# Fitting a minibinder to an acyl-CoA thioesterase

The surface we are looking at belongs to an acyl-CoA thioesterase from Bacillota, and it consists of an exposed beta strand, some neighbouring loops and a charged helix near the end of the chain. An 86-residue minibinder covered it. None of the binders here was ever made or assayed, so every structure and every effect on binding is a prediction.

The target sequence: MIMTKRWQDSYTEQVQILMPEHINGANRLFGGRLLSWIDVVAAVTARRHSGYDVTTACVDHLQFLGPAHMNDTVLLTGRITWTGRTSMEVRVDTYTETRGVRKHVNRAYLVMVAIDENETPVKVPSLLIETEEDKAEWEAAEKRKEERNRKRAEG

The starting binder: DVLLTLRLYQFREGDRARLDVAVENRREDVRVTVSARGRSYVLDLKPGENKSLTLIAPPGTRVHIDVELRNRDYRYDFDFLLKAPV

A model of the two together, with the target as the first chain:
């Protein structure tokens, strides 16, 4: 039985502080493992949508919009943009926040695949498309998938 | 506005995994370093340049990617394990 879910049903927020890192005394931007945080938010969002464990199939369009610095408060948000049979695309937005001012620093799209205990792909619920924004996100996701498929063929 | 876009595509290549790393750079000098299995590959890009590379390795290979924006004094790094998607 395939259910239909809204992206709001799985929407995920996570807050982190970029911790100081000891790097030979240099005043370098804390690089951290931002993608690992992005991957975790995407995984949680996809687990909530599918009801299963998930694995990351790809990171598509990791867009760098601005910097993040040590001791910034970092907010990550995740929402489903598209679903296939066993796969889901999650958009993860990353913001920094300083004294109530929020800046958009990263946007990423990740493809997650739902899996069972044997790591076999399993079917996921369909995504309900309710608004023009939802439709635009779905259509953009399909273009990313088409580009991915073209890239595979070109080898 | 977008400073750069990094696209990471993972494909099955027989019993191996293929990772295509594509970088579309917009605003400033960037260095992207991809490391796996004790080897490193460096992509240096000026504003407006696009570069890519392909890595083929067994599934489970740990990949490290480092993105350094030279004019903005910040960098990004991350790790993941290669998969061979179905």

The binder's first strand paired with the target's backbone at V59, L62 and F64. Its first two strands also reached the target helix around K151, while its seventh strand and the preceding loop met target L29, L35, F64 and P67. A script chose the mutations, all in the binder, and each mutant was built from and compared with the best design so far, the incumbent.

## The seventh strand and its neighbours

The first mutant combined T to S at position 5, Y to F at position 74 and D to S at position 77, and it drew level with the starting design in silico. Binder S5 only grazed target H61 and Q63, where threonine had packed, and F74 let go of target L29. Meanwhile, binder S77 settled against target G31 and made a backbone hydrogen bond with G32. Gains and losses may have cancelled, and the start remained the incumbent.

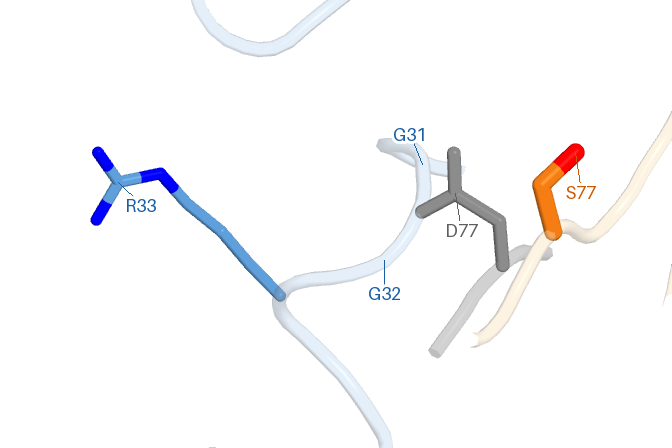
D to S at position 77, with the old side chain gray, the new one orange, and target G31, G32 and R33 blue. These views use one predicted model apiece and draw its polar contacts as dashes; the description keeps to bonds found in a majority of the models.

Next came D to L at position 1, F to Q at position 78 and V to A at position 86, which together underperformed in silico. Binder F78 had rested on target L35 and L62, and glutamine kept only L35. Alanine also gave up valine's contact with target P121. A polar amide plausibly suited two leucines less well than a ring did, though either loss could have mattered.

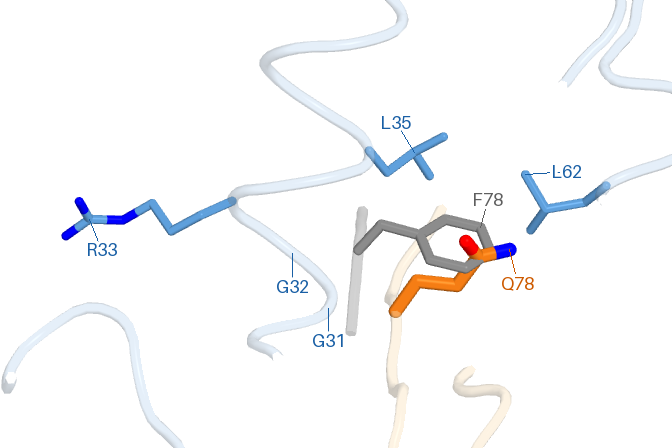
F to Q at position 78, near target G32, L35 and L62.

With L to F at position 3 and Y to F at positions 74 and 76, the mutant outperformed the incumbent in silico. Each new ring kept its predecessor's target partners: F64 and L65 for position 3, L29 and P67 for position 74, and F64 for position 76. Elsewhere, binder R18 gained a hydrogen bond to the backbone of target G155. Phenylalanine may have suited this greasy patch, but the contacts hardly explained the gain. All three mutations were carried forward.

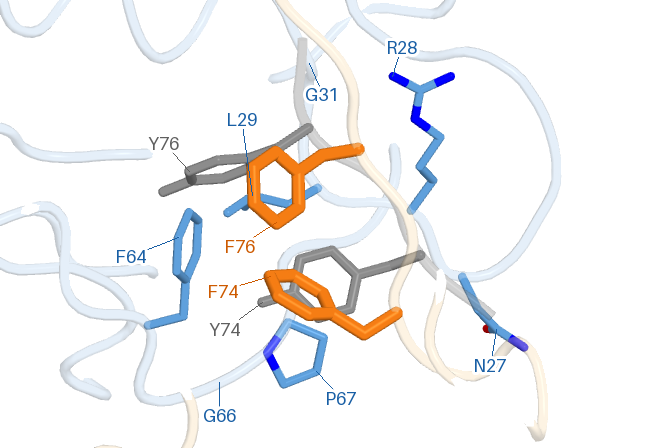
Y to F at positions 74 and 76, among target L29, F64 and P67.

## The paired strands and the nearby helix

A mutant carrying L to M at position 4, R to Y at position 7 and E to Y at position 13 underperformed in silico. Methionine met target F64 just as leucine had, and position 13 stayed out of the interface. Binder Y7 hydrogen-bonded to target H61 but dropped arginine's packing against D60, and binder R18 lost its bond to target G155. Those losses might have counted, though no single mutation could be blamed.

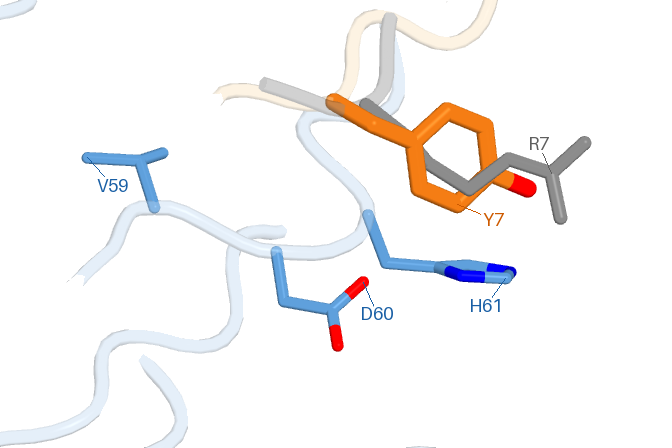
R to Y at position 7, beside target V59, D60 and H61.

The pairing of L to Q at position 4 with K to R at position 83 also underperformed in silico. Glutamine preserved both the backbone bond and the packing with target F64. Binder K83, however, had hydrogen-bonded to the backbone of target T56, whereas arginine merely brushed D39 and T55. That missing bond offered a possible explanation, despite new contacts elsewhere.

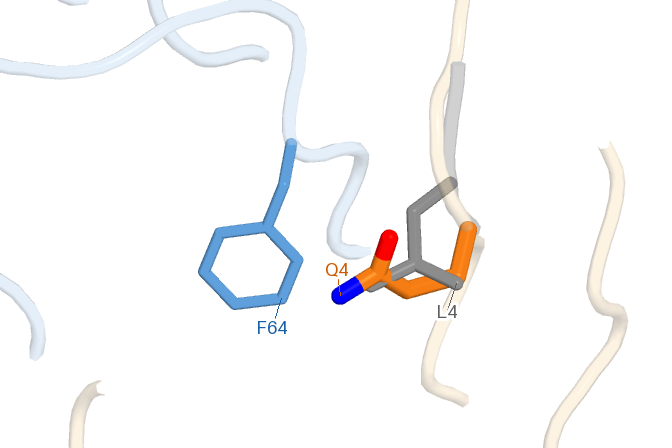
L to Q at position 4, next to target F64.

Changing F to I at position 3 and F to E at position 11 gave a mutant that underperformed in silico. Isoleucine held the backbone bond to target F64 but packed only against L65. Binder F11 had lain across target K151 and R152, and glutamate traded that for a salt bridge to R152, while binder Y9 and R18 lost contacts with target K151. Lysine and arginine have long hydrocarbon stems, and covering them may have been worth more than pairing a charge.

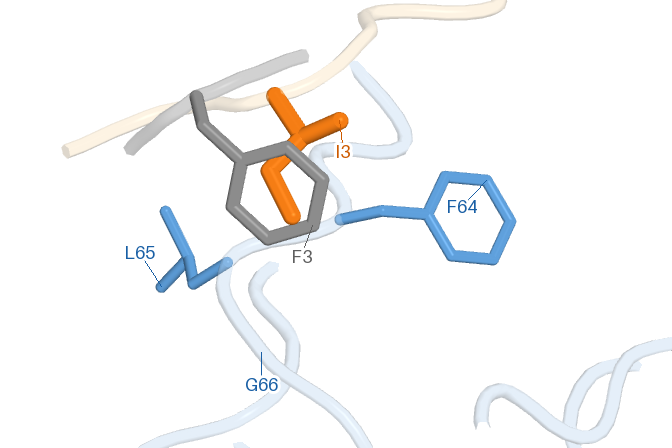
F to I at position 3, alongside target F64, L65 and G66.

Then L to M at position 4 arrived with D to Y at position 20, and this mutant outperformed the incumbent in silico. Methionine again reproduced leucine's contacts with target F64. Binder D20 had scarcely reached target K151, whereas tyrosine packed against it. Here too, a ring seemed to serve the helix better than an acid, although the tyrosine was not tested alone. Both mutations joined the incumbent.

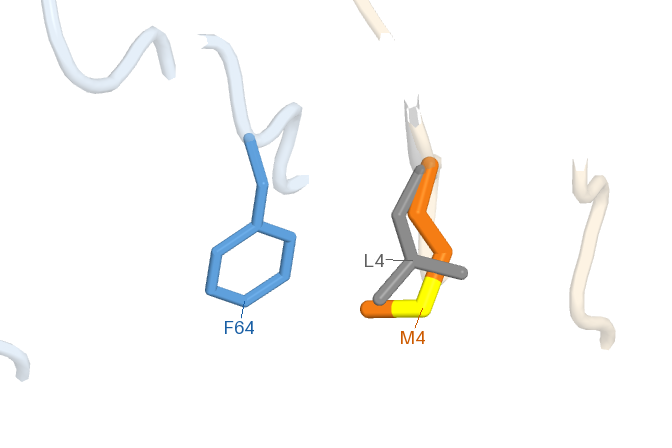
L to M at position 4, with target F64.

The combination of T to G at position 5, L to N at position 6 and Y to T at position 20 underperformed by a wide margin in silico. Glycine lost threonine's packing on target H61 and Q63. Asparagine kept the backbone bond to target L62 but no longer packed against L62 or F64, and binder T20 fell short of target K151. Packing thus thinned at every mutated site, and glycine's flexibility may also have loosened the strand.

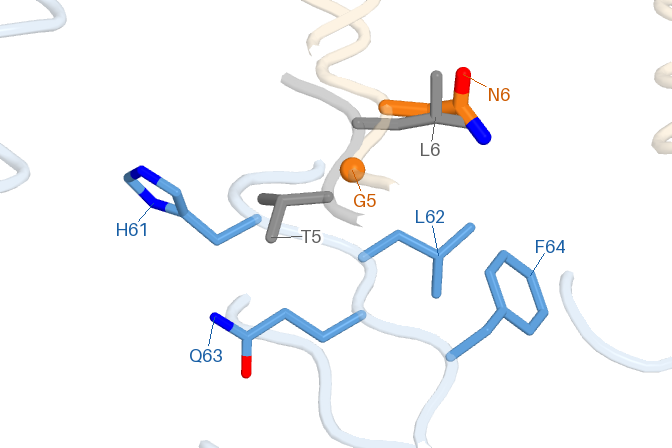
L to N at position 6 and T to G at position 5, opposite target H61, L62, Q63 and F64.

With Y to F at position 20 and P to T at position 85, the mutant roughly matched the incumbent in silico and was not adopted. Phenylalanine covered target K151 as tyrosine had, suggesting that the hydroxyl was dispensable. Position 85 only skimmed target A57 with either side chain.

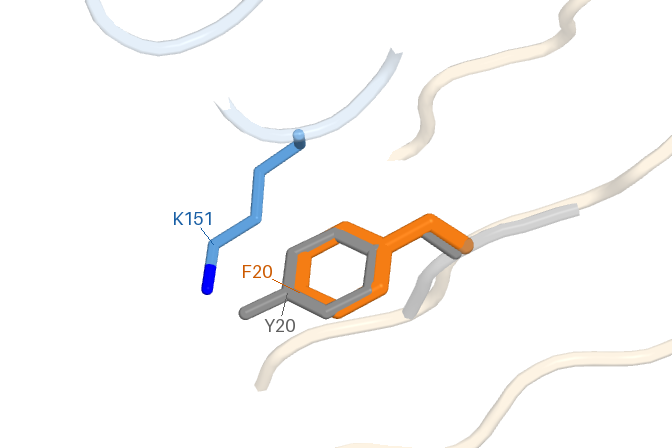
Y to F at position 20, beside target K151.

Now consider R to L at position 7, R to H at position 18 and F to D at position 74, which heavily underperformed in silico. Leucine touched target D60 but surrendered arginine's packing on H61 and salt bridge to E147. Histidine lost the hydrogen bonds that binder R18 had made to the backbone of target K151 and R152. Binder D74 left target P67 for a salt bridge with R28, which apparently could not offset the combined losses.

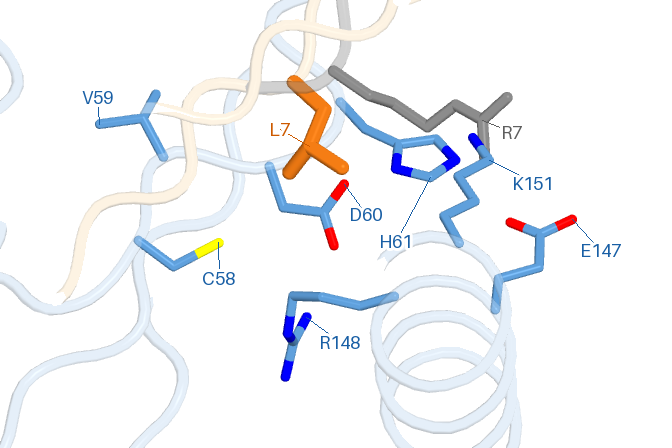
R to L at position 7, near target D60, H61 and E147.

Another mutant brought M to H at position 4, L to Q at position 6 and F to G at position 76, and it performed on a par with the incumbent in silico. Binder H4 and Q6 both still packed against target F64, and Q6 added a backbone bond to target H61. Glycine gave up the ring's contacts with target G31 and F64, while binder F74 and F78 picked up target N27 and L62, respectively. These gains perhaps compensated, but the mutations were not kept.

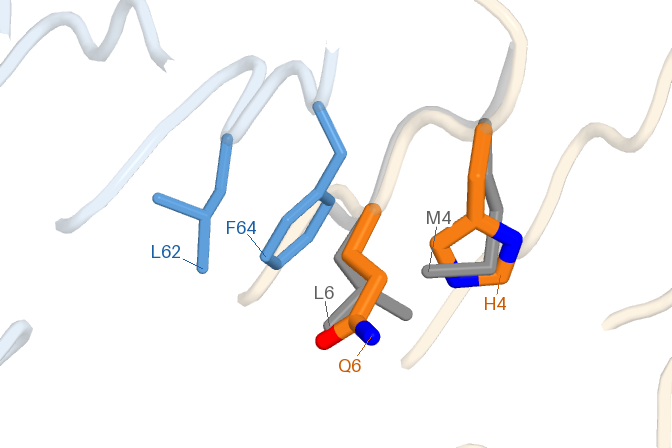
L to Q at position 6 and M to H at position 4, facing target L62 and F64.

Together, V to F at position 2, L to Y at position 8 and F to E at position 11 underperformed severely in silico. Binder F2 reached additional target residues, H104 and R107, and binder Y8 added packing on target V59. Yet E11 again exchanged a ring's packing for a salt bridge to target R152, and binder Y9 and R18 again lost helix contacts. The repetition cast suspicion on the glutamate without isolating it.

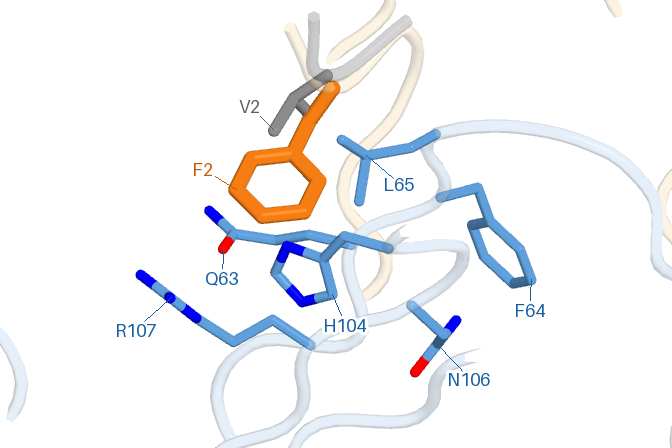
V to F at position 2, among target Q63, L65, H104 and R107.

The mutant with V to P at position 2, F to S at position 3 and Y to F at position 9 greatly underperformed in silico. Proline retained valine's contacts, but serine lost the backbone bond to target F64 and the packing on F64 and L65. Binder F9, lacking a hydroxyl, lost the hydrogen bond to target D60, along with its contact with K151. A frayed strand end and a looser hold on the helix could both have contributed.

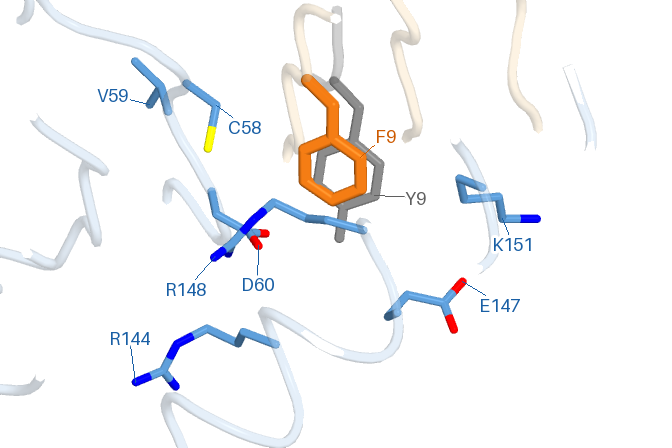
Y to F at position 9, near target D60, R148 and K151.

## Around the target's loops and F64

We move on to F to P at position 11, F to Y at position 74 and P to T at position 85, a set that underperformed sharply in silico. Binder P11 kept target R152 but lost K151, and proline, having no backbone amide hydrogen, may have distorted the strand. Binder Y74 shifted from target P67 to N27 and F30. Threonine at position 85 made no lasting contact and had appeared in a neutral mutant, so it seemed the least likely cause.

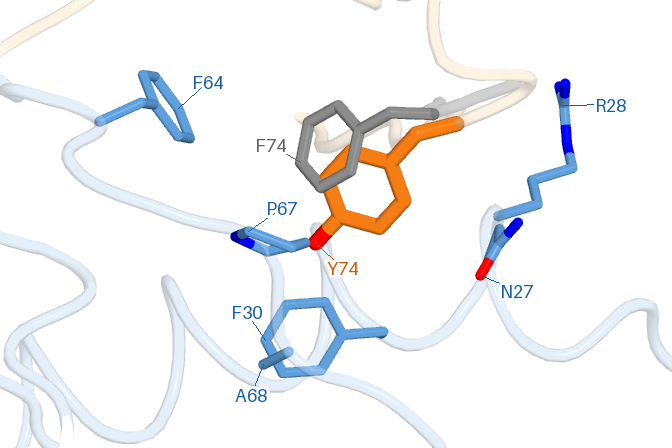
F to Y at position 74, among target N27, F30 and P67.

A mutant combining R to Y at position 7, L to F at position 69 and L to I at position 81 outperformed the incumbent by a wide margin in silico. Binder L69 had made no stable contact, but phenylalanine reached target F64, as did nearby binder V67. Binder Y7 kept target H61 while giving up the salt bridge to E147, and binder I81 stayed clear of the target. Since the same tyrosine had appeared in a losing mutant, the new packing around target F64 was a tempting explanation, though an unproven one. All three mutations were carried forward.

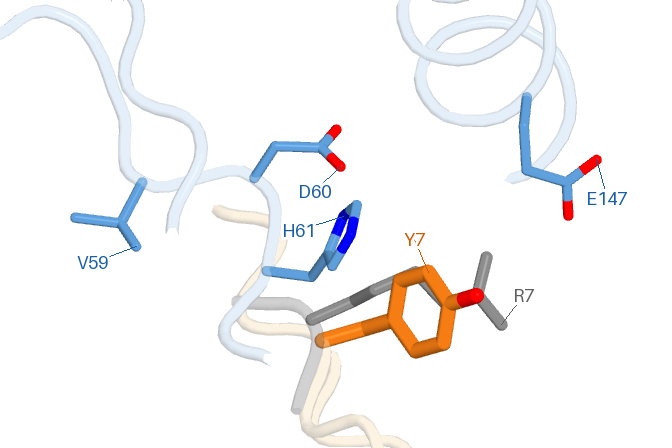
R to Y at position 7, with target D60, H61 and E147.

Adding D to Y at position 73 and F to E at position 80 produced a mutant that strongly underperformed in silico. Binder D73 had rested against target H69, whereas tyrosine only brushed N27. Binder F80 had covered target L35, and glutamate found no steady partner. A charged side chain was probably a poor match for that leucine, but binder V67 also lost target F64, so the damage may have been shared.

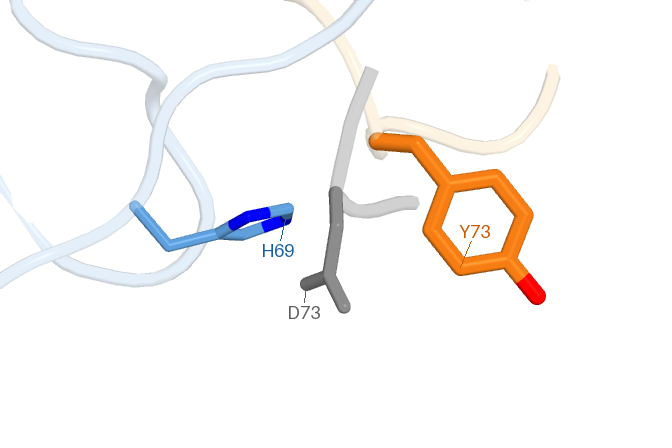
D to Y at position 73, near target H69.

## The interface as a whole

The best design overall was the mutant that introduced Y7, F69 and I81, having inherited F3, M4, Y20, F74 and F76. It far outperformed the start in silico, and its interface was predicted with confidence.

The final binder: DVFMTLYLYQFREGDRARLYVAVENRREDVRVTVSARGRSYVLDLKPGENKSLTLIAPPGTRVHIDVEFRNRDFRFDFDFILKAPV

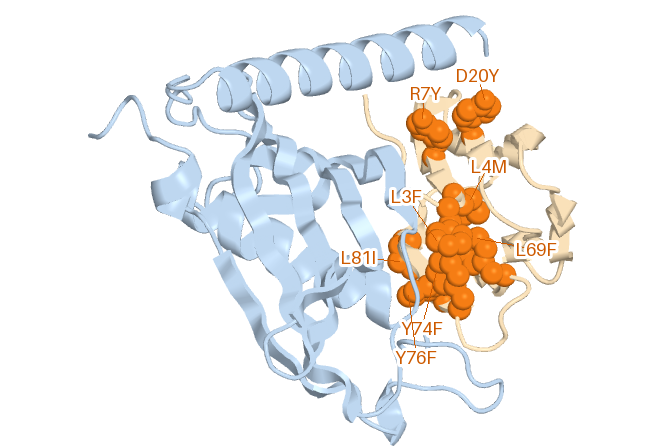
The final complex, with the target pale blue, the binder pale orange and the side chains that differ from the start as orange spheres.

So what did this target want? The predictions favored a paired strand, with binder positions 3, 4, 6 and 8 bonded to the target backbone at F64, L62 and D60. They also favored hydrophobic cover for target F64, supplied by binder M4, L6, V67, F69, F74 and F76, although positions 4, 6 and 76 tolerated one joint replacement. Further rings sat well at binder position 3, against target L65, and at positions 78 and 80, against target L35.

Along the target helix, the predictions favored aromatic side chains at binder positions 9, 11 and 20, with either tyrosine or phenylalanine at 20, and an arginine at 18 to reach the backbone. They disfavored mutants with glycine or proline in the first strand, serine at position 3, or polar replacements for the rings at 11, 78 and 80. Because mutations always came in groups, these preferences remained inferences, but even on the charged helix, the favored designs tended to offer rings where one might have expected acids.